# Side-chain requirements of a minibinder against a helix-turn-helix regulator

A proline, the first of two in succession on a valine-rich loop, distinguished the site studied on this helix-turn-helix transcriptional regulator from Campylobacterota. The rest of the site was largely polar and rich in arginine and lysine.

Target sequence: MEIFYQDKTYNCSFELAVDMFGGKWKGLVLWNLNNGVMRNGELKRAIPKITQKMLTQTLRDLETHKLITRKVYQVVPPKVEYTITDEAKKLIPILQSIQDWGDYMVSNLTHNASAFEQ

Starting minibinder, 88 residues: MENLSEKGLELVEILADFSGADEVMKDSKEHLIERVKDAGIKASDIKEVLKVFKKALKEAPDSEKEEKADLKAMIKLMELAIKALENQ

Folding the sequences together gives this model.
């Protein structure tokens, strides 16, 4: 079964889902936005390894897929706020499961102290 | 955002993505320069917006500390971008 979404085709719903929220940064942005509305700089500080360019691109992709909304306040200096959508909140249990698996992996690394000391 | 040109308004929209950034981050400077070039924004357009932001900083009450910090950071980034564009 082929799925058409935003000028792309997908072989299955899993492929679509991974394209929408997968990758290195999208999950981390959504994870942080579940705690409340955030500005660009707050997200950058919460994800310090992301570059400004990657954060801008990540937010654009998430907005395109309607997983976040962007609210611009037309003032000087300009202010932009990002909010997770109700659709994206359905992903939070999935992200929690990813966190849980990551915690399991960290616990295994803790039993190998050399991995953490280096 | 008074009587800014179309390119001036476009720059203000771009600057929104730099809200809360450290004013001297090399990463932010390089990214702003790339975005202004891609948008066809010239140093003269940046100088137009810079004037508005400097006036806003001068008039901002001391109680608006976060807004003043954003203004200072954006002004610095715009000054760095002007330098880069004029030194091509």

All structures and outcomes described here were computational predictions, and none was verified experimentally. Each variant was made from, and compared with, the current lead, meaning the best design up to that point.

## 1. Asp17→Glu and Lys83→Glu

The mutations Asp17→Glu in helix 1 and Lys83→Glu in helix 4 were together predicted to be beneficial, and both were carried forward. The longer Glu17 kept the salt bridge to target Arg70 and the backbone hydrogen bond to target Asn40, but lost bonds to target Gln52 and Tyr82. Binder Ala16 and Ser19 gained packing against target Lys79. Binder position 83 made no stable contact in either form, although neither mutation's contribution was isolated.

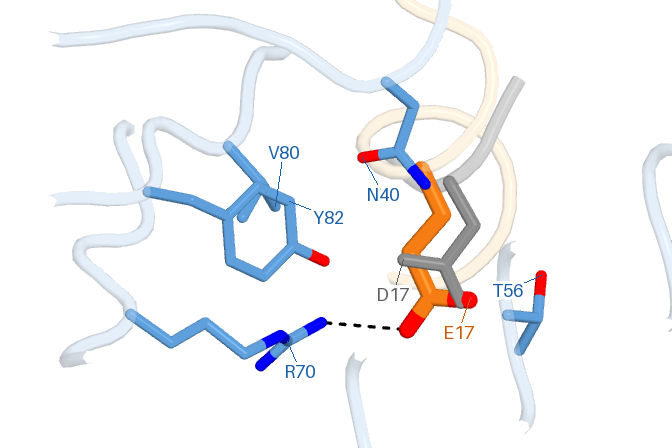
Asp17→Glu, with the old side chain in gray, the new in orange, and target Asn40, Arg70 and Tyr82 in blue. Here and below, any dashes link polar atoms that lie close in one sampled model; some don't hold up in repeat predictions, and the text doesn't count them.

## 2. Gly20→Arg and Phe53→Val

Predicted affinity decreased sharply with Gly20→Arg, in the loop after helix 1, and Phe53→Val, in helix 3. The Gly20 backbone had hydrogen-bonded to target Arg45, and Phe53 had covered target Val76 and Pro78. The variant could not be placed reliably, so no new contacts were available to explain the result.

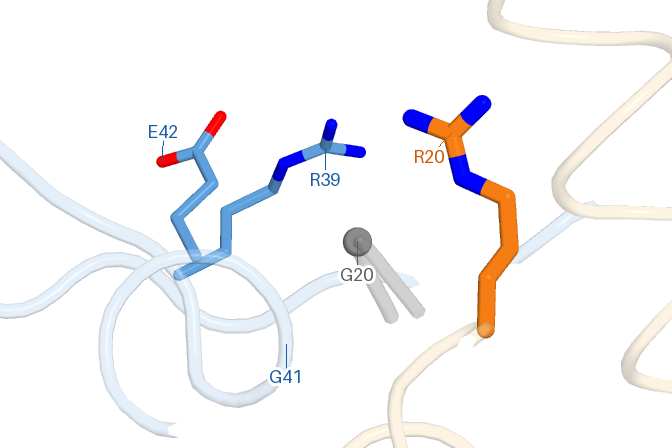
Gly20→Arg, superimposed on the earlier design's pose beside target Arg39, Gly41 and Glu42.

## 3. Ala16→Asp and Asp70→Leu

A variant combining Ala16→Asp in helix 1 with Asp70→Leu in helix 4 was predicted to bind much worse. Leu70 lost the salt bridge to target Arg39. Asp16 formed one instead, but lacked alanine's backbone hydrogen bond to target Val80. The binder shifted, and its Glu17 parted from target Arg70, suggesting that the relocated charge did not preserve the surrounding geometry.

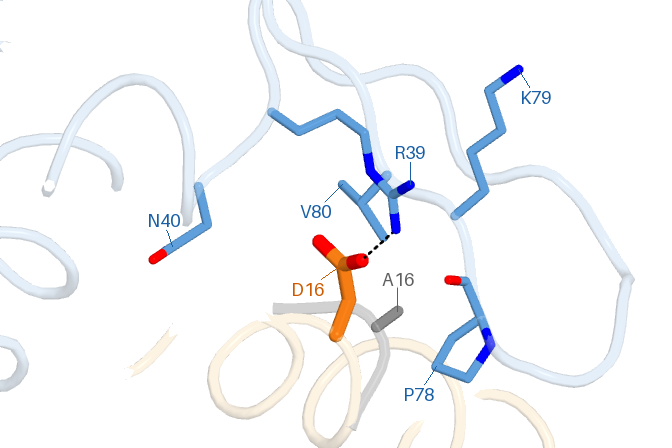
Ala16→Asp with target Arg39, Pro78, Lys79 and Val80.

## 4. Glu17→Leu

Glu17→Leu was predicted to be deleterious. Leucine retained the backbone bond to target Asn40, added one to target Gln52 and rested against target Thr56, but could not pair with target Arg70. The new contacts apparently did not make up for the salt bridge.

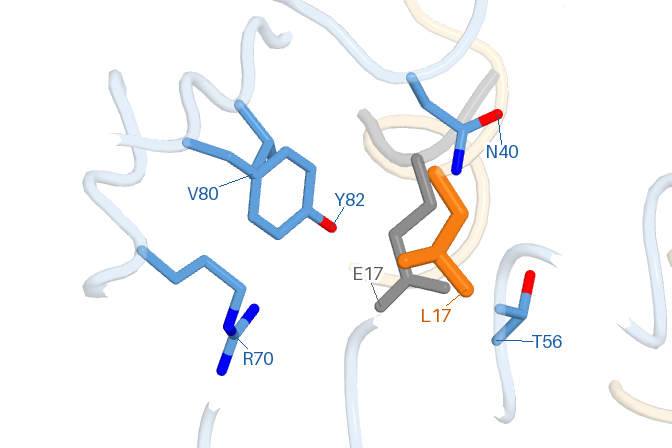
Glu17→Leu among target Asn40, Thr56 and Arg70.

## 5. Glu13→Gln and Leu71→Val

With Glu13→Gln in helix 1 and Leu71→Val in helix 4, predicted affinity decreased substantially. Binder residue 13 only grazed the target in either form, and Val71 still met target Pro77, while binder Ala16 and Ser19 lost contact with target Lys79. Less negative charge near a basic surface, or looser packing by the shorter valine, may have contributed, but the contacts explained little.

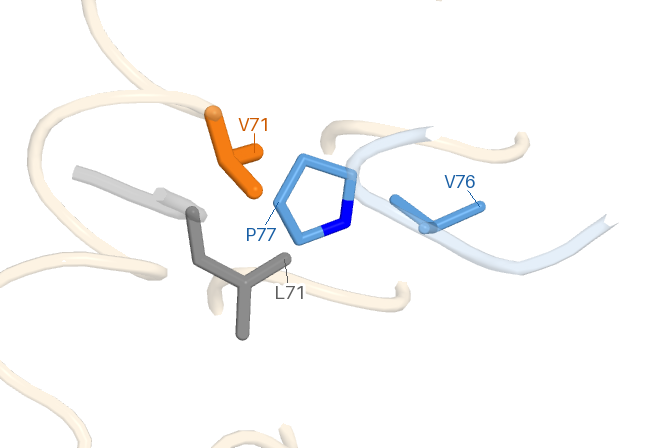
Leu71→Val beside target Val76 and Pro77.

## 6. Gly20→Leu and Phe53→Tyr

Pairing Gly20→Leu with Phe53→Tyr was predicted to be strongly deleterious. No dependable complex emerged, leaving the fate of the contacts with target Arg45, Val76 and Pro78 unknown. As in variant 2, the binder's loop may have needed glycine's conformational freedom, or the nonpolar patch may have suited phenylalanine best; the effects could not be separated.

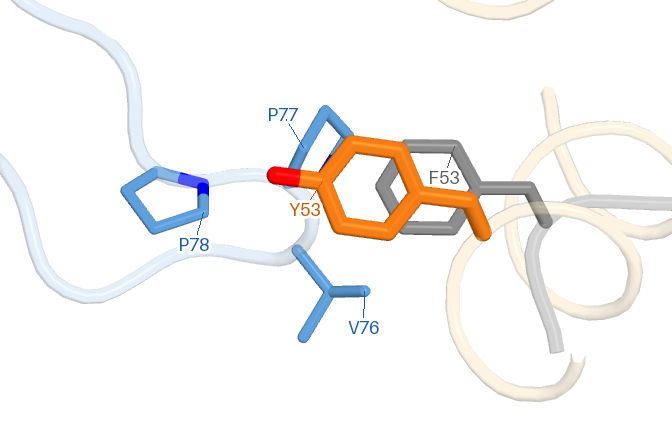
Phe53→Tyr with target Val76, Pro77 and Pro78.

## 7. Phe18→Glu

The helix 1 variant Phe18→Glu was predicted to bind worse. Glutamate still lay against target Gln52, but binder Ser19 and Gly20 lost their backbone bonds to target Gly41 and Arg45. The aromatic ring may therefore have helped position the loop that followed it.

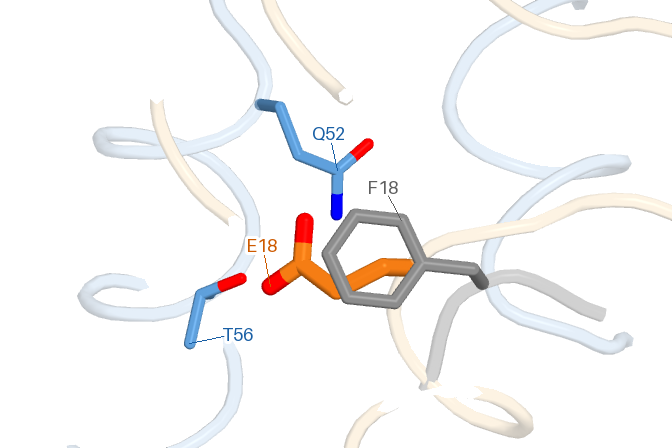
Phe18→Glu near target Gln52 and Thr56.

## 8. Ala16→Gly

Predicted affinity increased with Ala16→Gly, and this variant became the current lead. Glycine gave up alanine's packing against target Pro78 and Lys79 but kept the backbone bond to target Val80. No contact was gained to explain the improvement. Possibly, removing the methyl group eased the close approach of the two backbones.

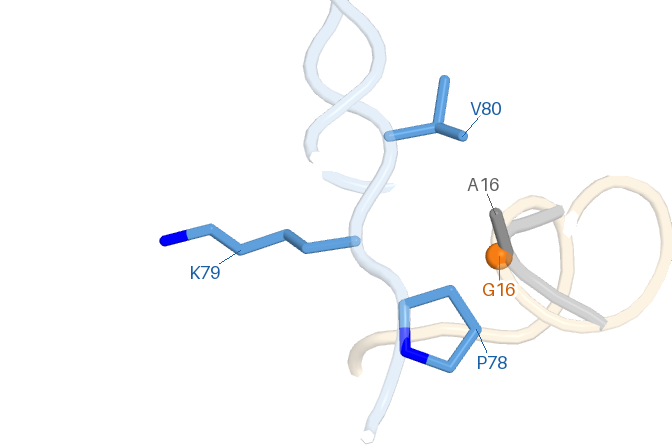
Ala16→Gly opposite target Pro78, Lys79 and Val80.

## 9. Met74→Gln

In binder helix 4, Met74→Gln was predicted to be deleterious. Methionine had spanned target Pro77 and Pro78, whereas glutamine touched only the latter, and binder Ser28 lost its hydrogen bond to target Gln52. A polar amide was probably a poorer match for the nonpolar proline rings.

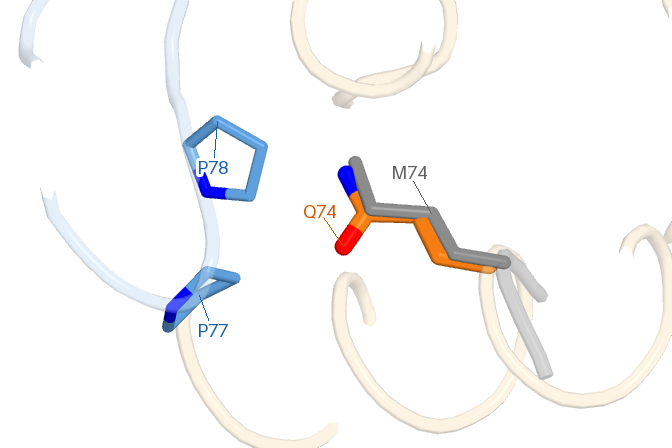
Met74→Gln beside target Pro77 and Pro78.

## 10. Met1→Tyr

Met1→Tyr, at the binder's N-terminus, produced a large decrease in predicted affinity. Both side chains lay against target Gln74 and Val76, so the contacts did not account for the loss. A flexible chain may have fitted there more readily than a rigid ring.

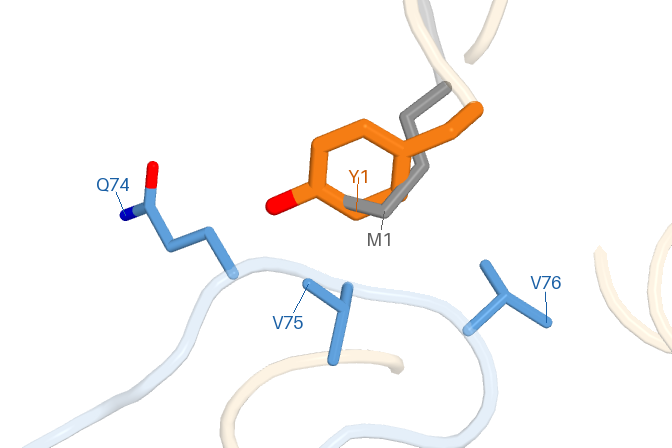
Met1→Tyr with target Gln74, Val75 and Val76.

## 11. Ala56→Leu and Met74→Phe

The variant carrying Ala56→Leu in helix 3 and Met74→Phe was predicted to bind far worse. Leu56 pressed against target Val76, which alanine had scarcely reached, and Phe74 kept both proline contacts. However, the binder's loop lost its backbone bonds to target Gly41 and Arg45. Added bulk on one side of the interface may have disturbed the other.

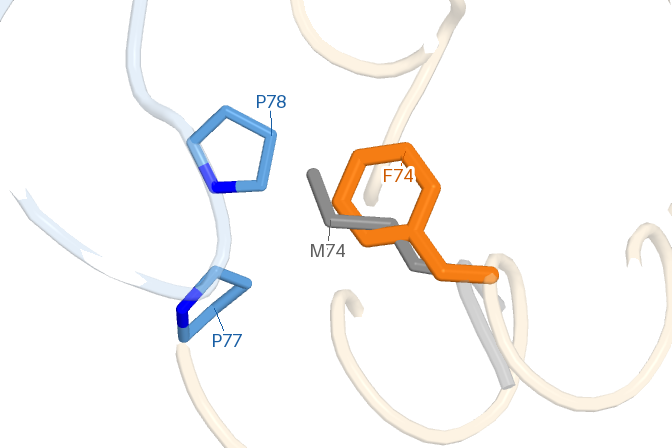
Met74→Phe facing target Pro77 and Pro78.

## 12. Asp70→Leu

On its own, Asp70→Leu was predicted to be highly deleterious. Leucine preserved packing against target Pro77 but removed the salt bridge to target Arg39, and binder Glu17 and Phe18 lost contacts with target Asn40 and Gln52. The charge pair thus appeared to anchor the binder, and its loss could also have contributed to the outcome of variant 3.

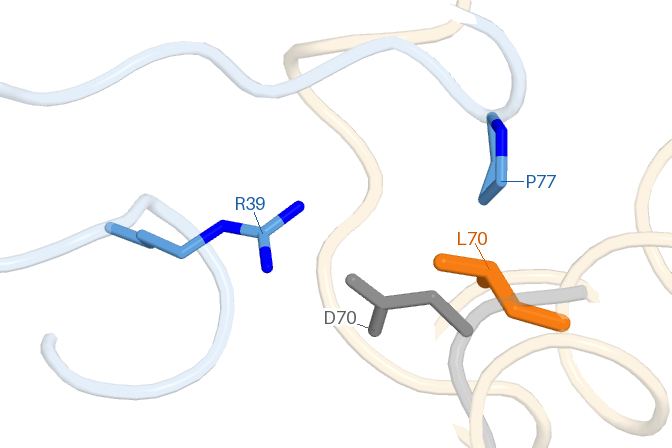
Asp70→Leu with target Arg39 and Pro77.

## 13. Ser19→Glu and Glu34→Gln

When the loop mutation Ser19→Glu accompanied Glu34→Gln in helix 2, predicted affinity decreased. Glu19 gained a salt bridge to target Arg39 but lost serine's hydrogen bonds to the backbone of target Gly41 and Val80. The neutral Gln34 no longer engaged target Lys53. Either loss could have outweighed the new charge pair.

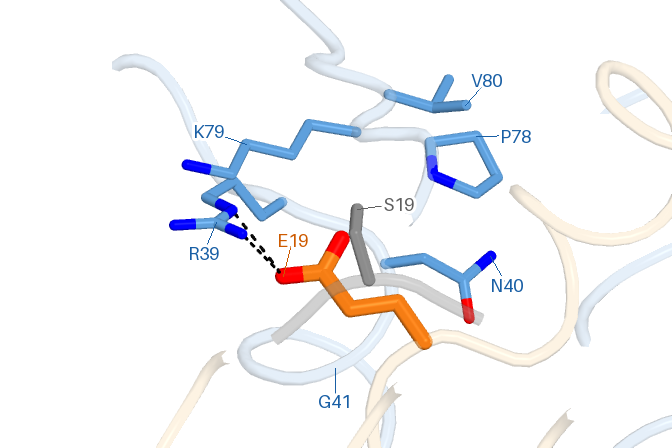
Ser19→Glu among target Arg39, Gly41, Lys79 and Val80.

## 14. Asp70→Ile

With Asp70→Ile, the design was predicted to bind much worse. Like leucine, isoleucine touched target Pro77 but could not pair with target Arg39, and binder Gly20 and Asp22 lost contact with target Arg45. Similar outcomes from two differently branched side chains pointed to the missing carboxylate as the likely cause.

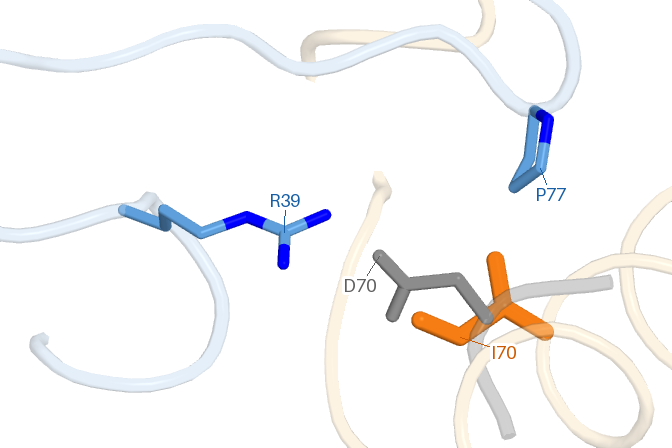
Asp70→Ile near target Arg39 and Pro77.

## 15. Ala21→Phe

The loop mutation Ala21→Phe was predicted to be beneficial and was incorporated into the current lead. Alanine had only brushed target Gly41 and Arg45, whereas phenylalanine lay against target Asn40, Gly41, Lys44 and Gln52. Binder Ser19 also gained a hydrogen bond to target Arg39. The ring seemed to cover unused surface, offsetting losses that included the salt bridge from binder Asp27 to target Lys44.

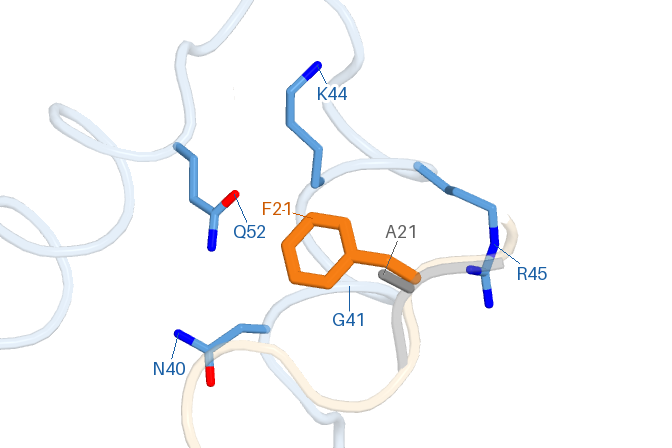
Ala21→Phe with target Asn40, Gly41, Lys44, Arg45 and Gln52.

## 16. Ala56→Leu

Ala56→Leu alone caused a steep decrease in predicted affinity. Leucine again made fuller contact with target Val76, but binder Gly16 lost its backbone bond to target Val80, and binder Glu13 and Glu17 lost their salt bridges to target Arg70. Consistent with variant 11, the larger side chain may have acted as a wedge.

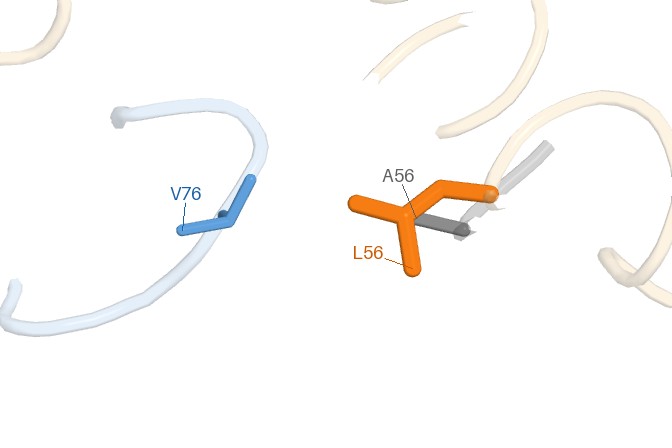
Ala56→Leu beside target Val76.

## 17. Glu17→Arg

The charge reversal Glu17→Arg was predicted to be severely deleterious. Glutamate had paired with target Arg70 and contacted target Asn40 and Val80, whereas the variant had no reliable binding orientation. Repulsion between the arginines was a plausible cause, in keeping with the milder penalty for neutral leucine.

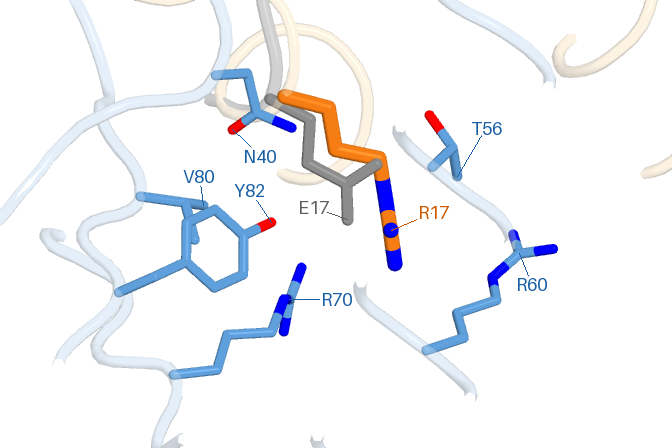
Glu17→Arg, superimposed on the earlier design's pose near target Asn40, Arg60, Arg70 and Val80.

## The final design and the preferences of the site

The best design came from variant 15, carried Ala16→Gly, Asp17→Glu, Ala21→Phe and Lys83→Glu, and was predicted to bind far better than the start, with a confidently modelled interface.

Final sequence: MENLSEKGLELVEILGEFSGFDEVMKDSKEHLIERVKDAGIKASDIKEVLKVFKKALKEAPDSEKEEKADLKAMIKLMELAIEALENQ

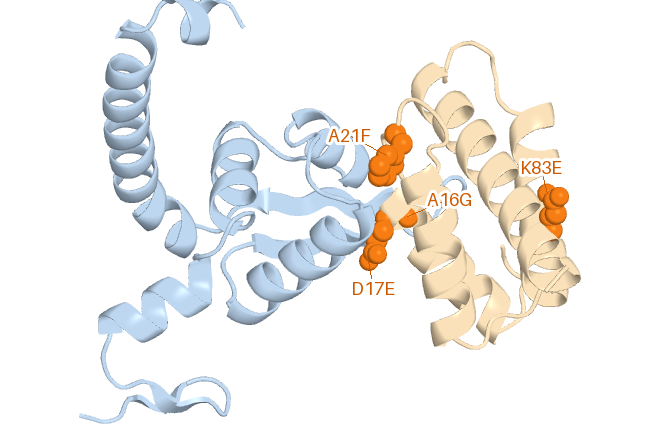
The final complex, with the target in pale blue, the binder in pale orange and side chains differing from the start as orange spheres.

The predictions favored acidic binder residues facing the target's basic ones, most clearly Asp70 against target Arg39 and Glu17 against target Arg70. Binder Glu13 and Glu34 also formed salt bridges, although neither was mutated alone. Around target Val76, Pro77 and Pro78, the favored binder residues were the nonpolar Met1, Phe53, Leu71 and Met74, with a small Ala56; the evidence for Phe53 and Leu71 came only from paired mutations.

The models also favored close backbone contact, from binder Gly16 to target Val80 and from binder Ser19 and Gly20 to target Gly41 and Arg45, supported by phenylalanines at binder positions 18 and 21. They argued against removing or reversing the anchoring charges, placing polar side chains at binder positions 18 or 74, and adding bulk at positions 1 or 56. A new local contact was generally not favored when it cost the salt bridges to target Arg39 or Arg70, or the backbone bonds of the binder's loop.